# Reshaping a helical minibinder against CutA

The surface covered by the binder lay across parts of two helices, several loops and a few strand residues of CutA, a divalent-cation tolerance protein from Alphaproteobacteria. It combined nonpolar proline, leucine and tyrosine side chains with exposed backbone and scattered acidic groups. The binder was a 67-residue miniprotein that addressed this surface with two helices. Every structure and binding outcome described here was computed, and none was measured.

Target sequence: MRCAAPKGDQANSEQEVQVTECCTLYVTCPTRQAAVDIGRRLLTEKLIACANITVEMTSLYRWQGKVCEDPEVAMFIKTPRRKAAAAITRITELHPYDTPCIVQWDITAGHEDYLKWVGEVCGDEA

Starting binder sequence: GPSIEEIINFLYTEIVETKHEIRFLKRLNAQEPSDAIREEIEALEEYKSFLLEMLRAKARELRELQQ

The predicted pose of the binder on its target:
Amino acid sequence: MRCAAPKGDQANSEQEVQVTECCTLYVTCPTRQAAVDIGRRLLTEKLIACANITVEMTSLYRWQGKVCEDPEVAMFIKTPRRKAAAAITRITELHPYDTPCIVQWDITAGHEDYLKWVGEVCGDEA
Amino acid sequence: GPSIEEIINFLYTEIVETKHEIRFLKRLNAQEPSDAIREEIEALEEYKSFLLEMLRAKARELRELQQ
Repeated sequence: MRCAAPKGDQANSEQEVQVTECCTLYVTCPTRQAAVDIGRRLLTEKLIACANITVEMTSLYRWQGKVCEDPEVAMFIKTPRRKAAAAITRITELHPYDTPCIVQWDITAGHEDYLKWVGEVCGDEA
Repeated sequence: GPSIEEIINFLYTEIVETKHEIRFLKRLNAQEPSDAIREEIEALEEYKSFLLEMLRAKARELRELQQ
């Protein structure tokens, strides 16, 4: 008996969260220069459609039993979901941290032409 | 002398290059373990940690100059 699906566990379509073909990647960087460099490279490589980089923020975090405080910037990326894994890999390669903050958020809805544009600029080839 | 932004860019580049060298050496050491390679990895990890500390210090310095 392989691949048997429990009847009671199949998703009810009325209860599923719908997601678009796009997502946001949230990345924090130690400097604006790092964020800009990463963003430009990913844009050139067509792994993302855009990157919004914030003004400097304060990052609070725990490290080695202490609460640390450092300046950082946040970067919000839009990309098709099909590119997200490759983009995350590439950001990891370019990021100065060994364990960078890179998280994916699904986009559940948005302006239709905007979301279409996101897919088009990254090359819609599967 | 170099600006703070130029120093930050140098530190960022050096950290990333050091990170890739460590990854390369770890792959090499996994294939054929070597005490010499392990020691080089440890030295590069210490160097990278130092560069990251400098990067954060320079980011704080830049913040102060822009106030």

In the starting model, the binder's first helix set Ile8, Tyr12 and Ile15 against the target's Thr31, Ala34, Asp37 and Pro96, while its Lys19 and His20 made hydrogen bonds to target backbone. On the second helix, Leu52 and Leu55 covered the target's Tyr97, Pro30 and Thr31, and Lys48, Arg56, Arg60 and Arg63 formed salt bridges with the target's Asp98, Asp70 and Glu56.

Each candidate carried one or more swaps in the binder and was compared with the reference, meaning the best design up to that point.

## Beside the target's Tyr97, Glu93 and Glu56

Leu52 to Val was a predicted gain for binding. Both side chains rested against the target's Tyr97 from the binder's second helix, so the shorter valine was enough to keep that nonpolar contact. Elsewhere, the binder's His20 lost its hydrogen bond to the backbone of the target's Glu93, and its Arg56 lay less closely against the target's Asp70. A compact residue may sit more comfortably beside the ring, but the contacts do not explain the gain. Val52 became part of the reference.

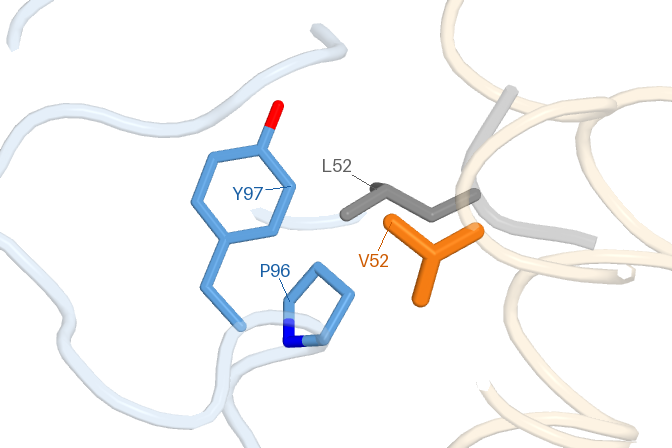
Leu52 to Val beside the target's Pro96 and Tyr97, with the old side chain gray, the new one orange and target residues blue. The close-ups each come from a single predicted structure, whose polar contacts are dashed; a bond that most other predictions lack is treated as absent in the text.

Swapping Arg23 to Gln was predicted to leave the design a weaker binder of CutA. Arginine, on the first helix, had lain along the target's Glu93, whereas glutamine only grazed it. The shorter, neutral side chain probably gave up both surface contact and a favorable charge near the glutamate, and Arg23 stayed.

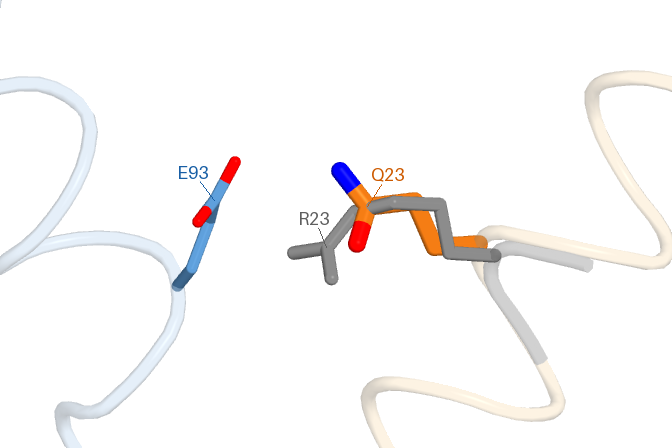
Arg23 to Gln next to the target's Glu93.

Against the target, Arg63 to His was a computed improvement on the reference. Near the end of the second helix, arginine had formed salt bridges with the target's Glu56 and Glu69, hydrogen-bonded to Thr58 and leaned on Glu56 and Pro71. Histidine still leaned on those two residues and made a hydrogen bond to Glu56, though the salt bridges disappeared and the binder's Leu55 came away from the target's Pro30.

One possible reading is that a compact ring supplied the useful contacts with less flexibility to give up on binding. A longer tally of interactions did not mean a better prediction, and His63 was carried forward.

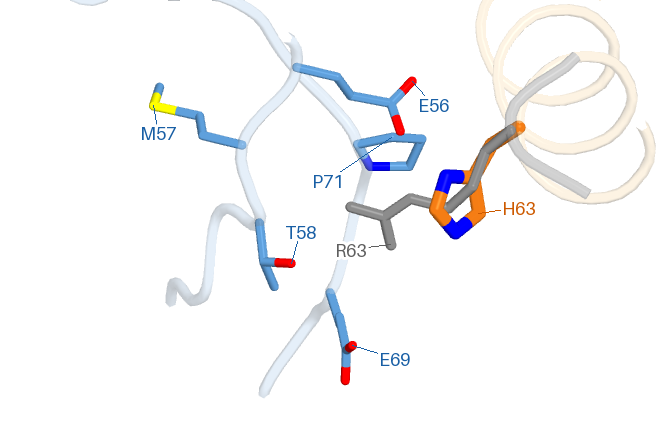
Arg63 to His among the target's Glu56, Thr58, Glu69 and Pro71.

## The first helix and the target's backbone

Tyr12 to His, Ile15 to Leu and Lys19 to Thr together were a large predicted loss for binding. In the reference, Tyr12 had covered the target's Ala34, Asp37 and Pro96 and hydrogen-bonded to Asp37 and the backbone of Leu94. Ile15 had met the target's Pro96, and Lys19 had bonded to the backbone of its Thr92 and His95.

The candidate could not be placed reliably on the target, so there were no new contacts to read. Histidine and threonine have less reach than the residues they replaced, but the loss could not be assigned to any one swap. All three were discarded.

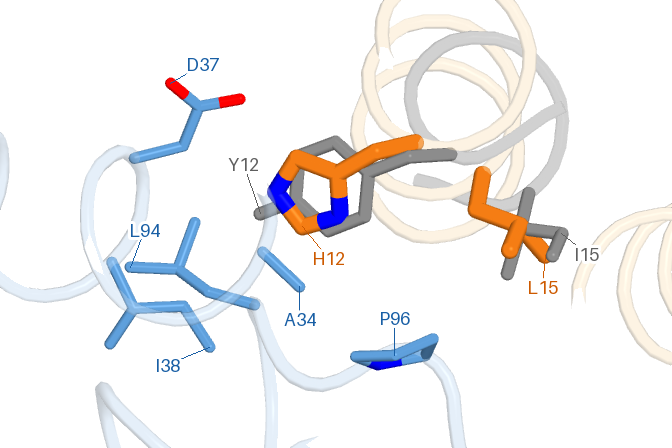
Tyr12 to His and Ile15 to Leu, with the target's Ala34, Asp37, Leu94 and Pro96.

Swapping Lys19 to Glu on its own was expected to make a far weaker binder, and again no dependable binding arrangement emerged. Lysine had donated hydrogen bonds to the backbone of the target's Thr92 and His95, where a helix gives way to a loop. The end of a helix typically exposes carbonyl oxygens that welcome a positive amino group. Glutamate offers them no donor and brings a negative charge, a likely reason for the loss. The reference kept Lys19.

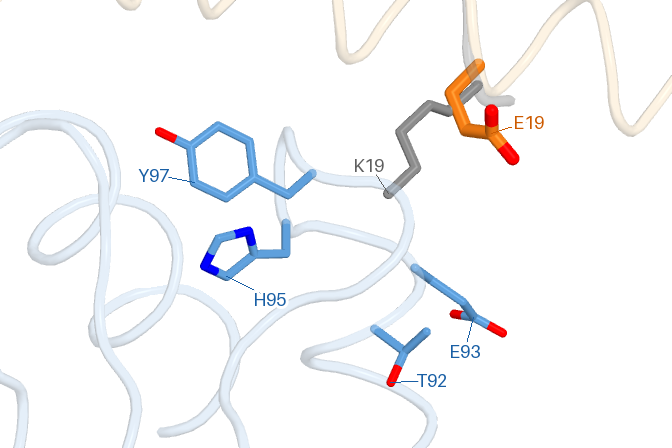
Lys19 to Glu near the target's Thr92, Glu93, His95 and Tyr97.

## Polar positions on the second helix

Compared with the reference, Arg60 to Gln brought essentially no change in predicted binding. Arginine had made a salt bridge with the target's Asp70 and a hydrogen bond to the backbone of Glu69, while glutamine merely brushed Pro71. Exposed charge pairs often earn little because water competes for both partners, which may have been the case here. With nothing gained, Arg60 remained.

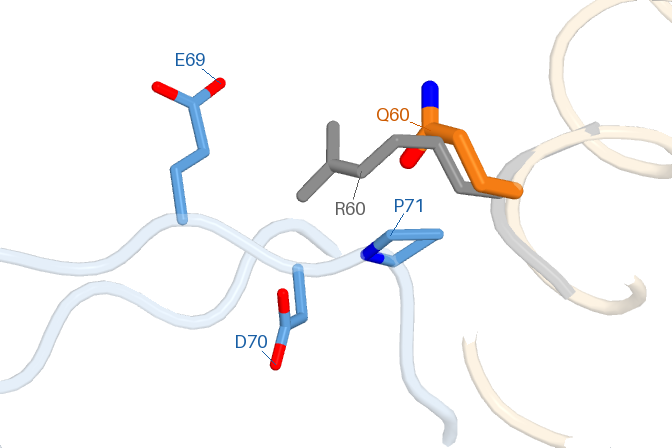
Arg60 to Gln beside the target's Glu69, Asp70 and Pro71.

Glu46 to Ala was binding-neutral in the models. Neither side chain at this second-helix position made a lasting contact with CutA, so removing the charge had no direct interaction to disturb. The swap was not adopted.

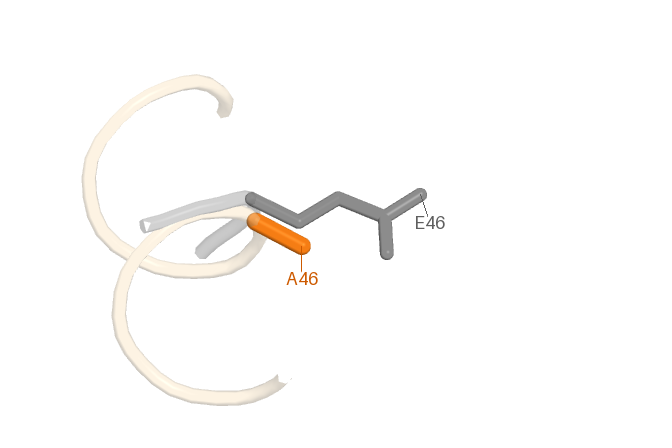
Glu46 to Ala, with no target residue close enough to be drawn.

Swapping Arg60 to Tyr was predicted to leave the design about as good a binder as before. Like glutamine, tyrosine gave up the bonds to the target's Glu69 and Asp70 and made only glancing contact with Pro71. Two quite different replacements had now been tolerated, suggesting that the arginine's bonds contributed little overall. The reference was unchanged.

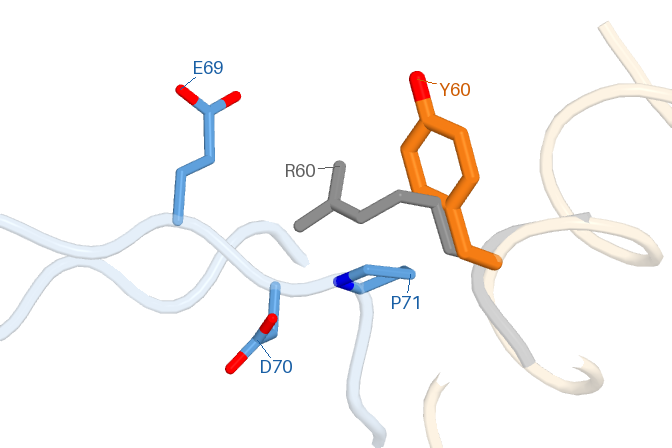
Arg60 to Tyr beside the target's Glu69, Asp70 and Pro71.

## Around the binder's Tyr12

Glu5 to Gln, Tyr12 to Phe and His63 to Leu jointly marked a steep computed regression from the reference. Glu5, early in the first helix, had only skimmed the target's Gln33, but Tyr12 and His63 had both combined close contact with hydrogen bonding. Phenylalanine and leucine side chains cannot make such bonds. The modelled complex was too uncertain to show what took their place or which swap mattered, and none was kept.

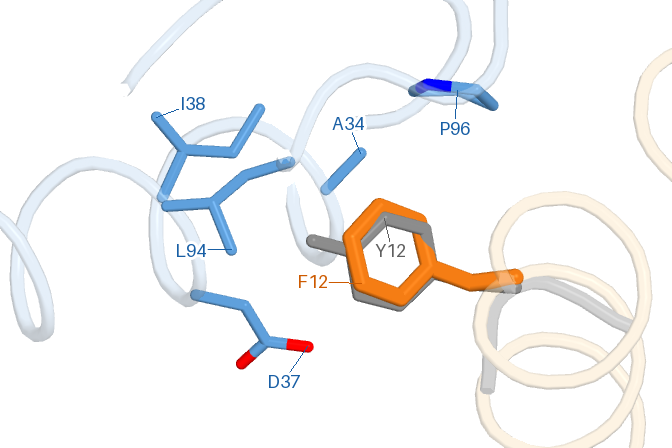
Tyr12 to Phe, one of this candidate's swaps, with the target's Ala34, Asp37, Leu94 and Pro96.

Tyr12 to Phe alone was a large loss for predicted binding. The ring still lay against the target's Ala34, Asp37 and Pro96, but without the hydroxyl group the hydrogen bonds to Asp37 and the Leu94 backbone were gone. The binder's Leu55 also traded contact with the target's Thr31 for Pro30.

Because the ring contacts survived, the hydroxyl was the likely source of tyrosine's advantage. Its removal could have been enough to account for the preceding result, although that did not clear the other two swaps. Tyr12 was retained.

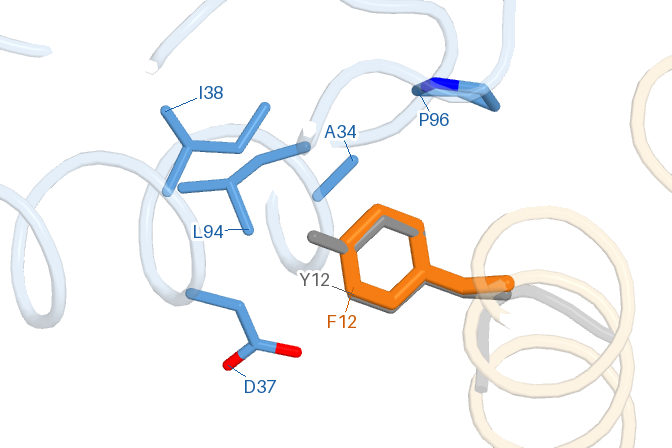
Tyr12 to Phe among the target's Ala34, Asp37, Ile38, Leu94 and Pro96.

## Facing the target's Thr31, Pro96 and Tyr97

Swapping Leu55 to Ala was expected to leave a much weaker binder of the target. Leucine had reached from the second helix to the target's Thr31 and Pro96, and alanine held no steady contact at all. The binder shifted as well: its Tyr12 moved onto the target's Pro30 and Thr31, losing contact with Ala34 and the hydrogen bond to Asp37. The binder's Ile8 left the target's Thr31, and its Asn9 met the target's Gln33. Leu55 therefore appeared to help seat the first helix too, and it stayed.

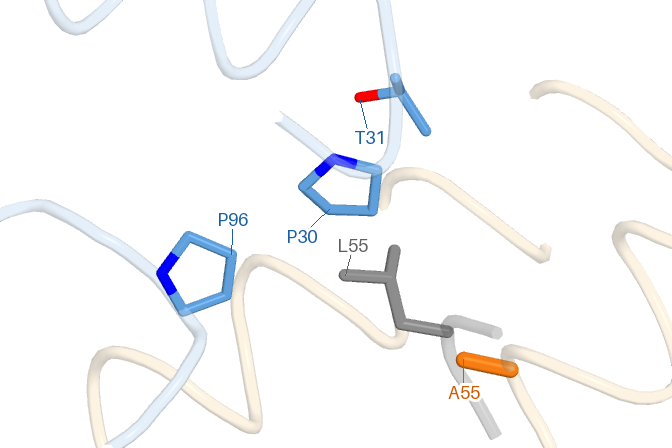
Leu55 to Ala facing the target's Pro30, Thr31 and Pro96.

Set against the reference, Ala59 to Tyr was a severe predicted regression. One helical turn beyond Leu55, the binder's alanine had lightly touched the target's Pro30, Thr31 and Pro71. Such light contact can look like room to fill, yet the tyrosine candidate had no trustworthy placement on CutA. The gap was probably too tight for a large ring, and alanine was kept.

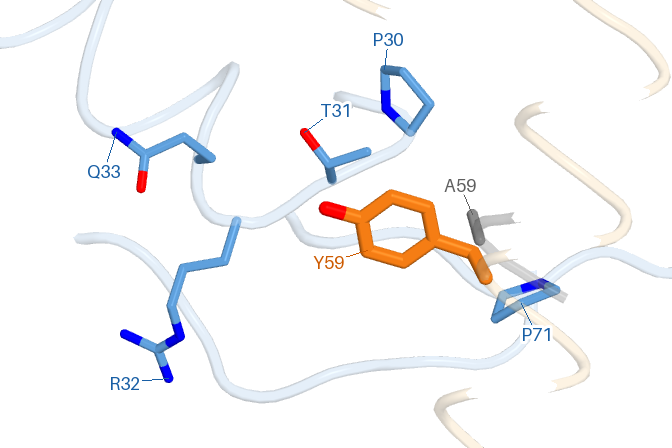
Ala59 to Tyr near the target's Pro30, Thr31 and Pro71.

Leu55 to Phe was a loss for modelled binding, though a milder one than with alanine. The ring kept leucine's contacts with the target's Thr31 and Pro96 and added Pro30 and Tyr97. However, the binder's Ile8 lost the target's Thr31, and its Arg56 lost the salt bridge to the target's Asp70. The binder's Glu45 also moved away from the like-charged Asp98 of the target, but this was evidently no rescue. The extra bulk seemed to win local contact at the expense of the wider fit, so the swap was dropped.

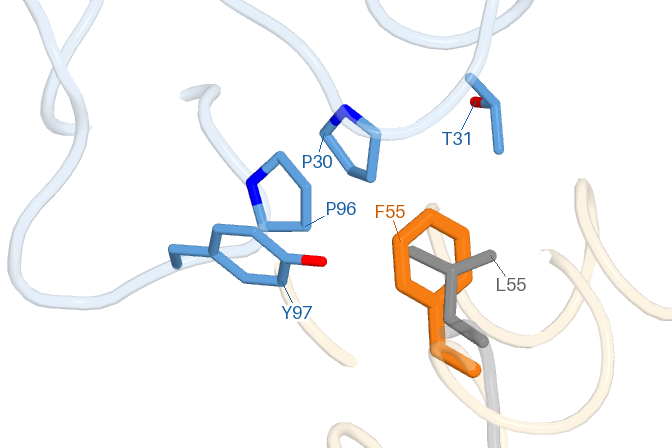
Leu55 to Phe against the target's Pro30, Thr31, Pro96 and Tyr97.

Swapping Val52 to Arg was predicted to make the design a far poorer binder. Arginine kept valine's contact with the target's Tyr97 and added a salt bridge to Asp98. The binder's Arg23 also paired with the target's Glu93 and its Leu55 reached the target's Pro30, while its Val16 lost contact with the target's Leu94. These mostly attractive changes do not explain the outcome well. Confining a long, charged side chain beside the ring may have cost more than the salt bridges returned, and Val52 remained.

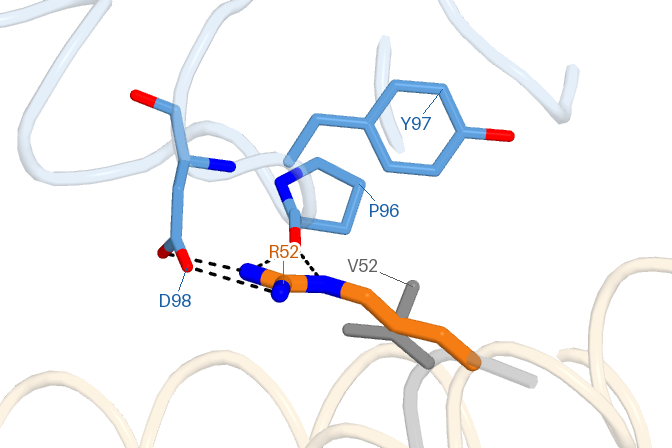
Val52 to Arg beside the target's Pro96, Tyr97 and Asp98.

## Across both binder helices

Taken together, Asn9 to His, Lys19 to Glu and His63 to Lys were a major computed regression from the reference. Asn9 had only grazed the target's Gln33, whereas Lys19 had bonded to the backbone of the target's Thr92 and His95, and His63 had engaged its Glu56 and Pro71. No credible binding geometry was found for the candidate. Lys19 to Glu had already had that effect alone, so little could be learned about the other two swaps, and all were set aside.

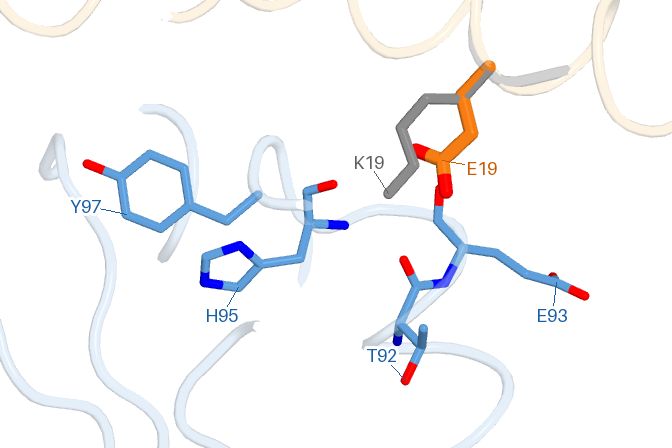
Lys19 to Glu near the target's Thr92, His95 and Tyr97, with the candidate laid onto the reference's pose.

Val52 to Lys was a large predicted loss for binding. Lysine formed a salt bridge with the target's Asp98 but gave up valine's contact with Tyr97. The binder's Arg56, Leu55 and Arg23 also came away from the target's Tyr97, Pro96 and Glu93, respectively. In return, its His20 regained a bond to the target's Glu93 backbone and its Leu55 met the target's Pro30. Both long, positive residues had now reached the aspartate and fared badly, suggesting that position 52 suited a compact nonpolar group. Valine stayed.

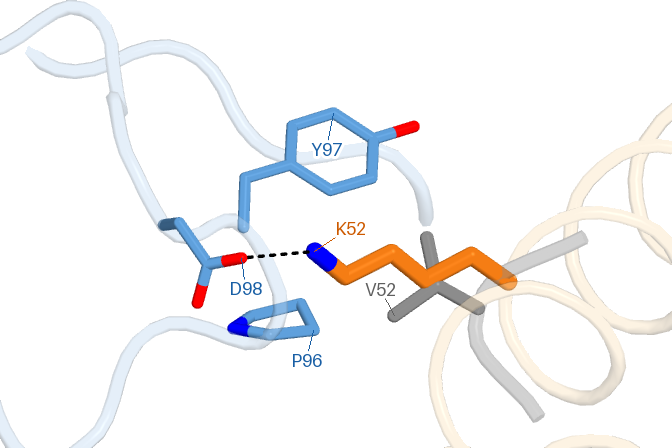
Val52 to Lys beside the target's Pro96, Tyr97 and Asp98.

Swapping Leu55 to Asn was expected to leave the binder much weaker against CutA. Where leucine had nestled against the target's Thr31 and Pro96, asparagine only skimmed Pro30 and Thr31. Its branched shape resembles leucine's, but a polar amide is probably a poor partner for proline rings. It was not carried forward.

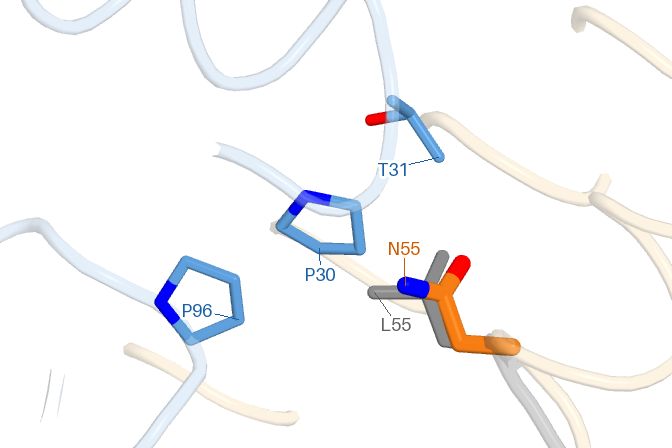
Leu55 to Asn facing the target's Pro30, Thr31 and Pro96.

Relative to the reference, Leu55 to Trp was a sharp regression in predicted binding. Leucine's fit against the target's Thr31 and Pro96 gave way to a complex that could not be modelled with any assurance. Tryptophan fared worse than phenylalanine, consistent with an upper limit on size, while alanine and asparagine pointed to a need for enough nonpolar bulk. The reference kept Leu55.

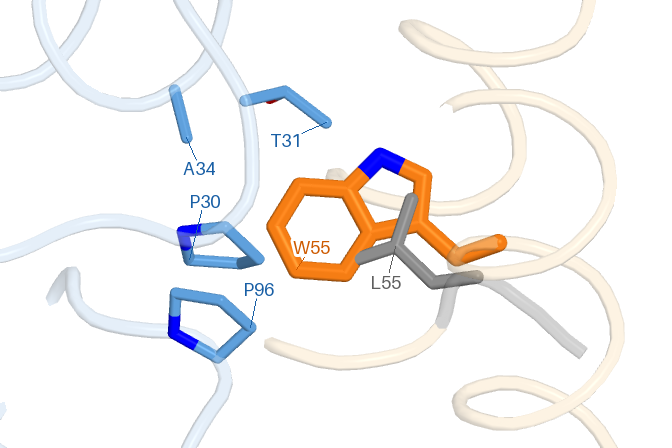
Leu55 to Trp among the target's Pro30, Thr31, Ala34 and Pro96.

Thr13 to His, Val16 to Ile and His20 to Arg together were a predicted gain for binding. All three lay on the first helix. His13 lightly touched the target's Asp37, where threonine had made no lasting contact, and Ile16 rested on the target's Leu94 as valine had. Neither residue at position 20 engaged the target steadily. Isoleucine's extra carbon may have improved the fit, and arginine may have suited the acidic surroundings, but no swap was tested alone and the contacts did not settle the cause. All three entered the reference.

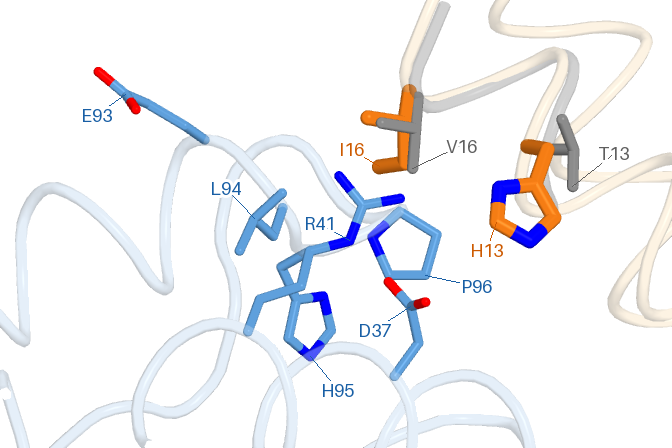
Val16 to Ile and Thr13 to His, with the target's Asp37, Arg41, Glu93 and Leu94.

## The whole interface

That candidate was the best design overall, combining Thr13 to His, Val16 to Ile, His20 to Arg, Leu52 to Val and Arg63 to His. It was predicted to bind far better than the starting design, and its interface was modelled with confidence.

Final binder sequence: GPSIEEIINFLYHEIIETKREIRFLKRLNAQEPSDAIREEIEALEEYKSFLVEMLRAKARELHELQQ

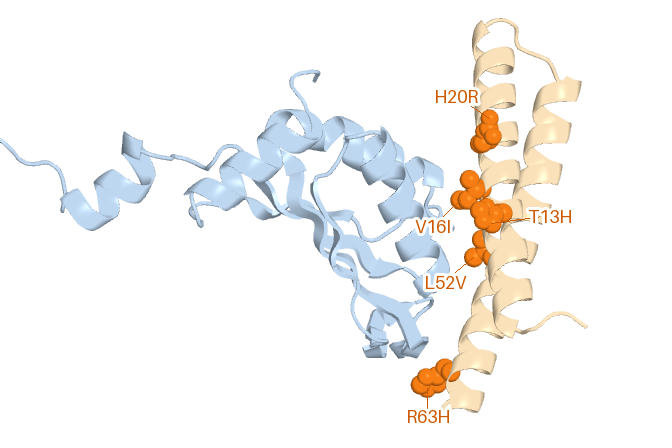
The final complex, with the target pale blue, the binder pale orange and side chains that differ from the start shown as orange spheres.

On the binder's first helix, the predictions favored tyrosine at position 12, with its ring on the target's Ala34, Asp37 and Pro96 and its hydroxyl bonded to the Leu94 backbone. The hydrogen bond to the target's Asp37 was absent from the final model. They also favored lysine at 19, as a donor to target backbone, and arginine over glutamine at 23. The binder's Ile8, Ile15 and Ile16 supplied nonpolar contacts, though their separate worth was not established.

On the second helix, they favored compact valine at 52 against the target's Tyr97, leucine at 55 against its Thr31 and Pro96, a small residue at 59, and histidine at 63 beside its Glu56 and Pro71. The binder's Lys48 and Arg56 kept their salt bridges but were never varied, while positions 46 and 60 tolerated the swaps tried.

The changes to avoid, according to the predictions, were removing the hydroxyl at 12, reversing the charge at 19, placing a long positive residue at 52, putting a large ring at 59, and making 55 smaller, polar or aromatic. Overall, the models favored well-sized nonpolar side chains and hydrogen bonds to CutA's backbone over additional salt bridges.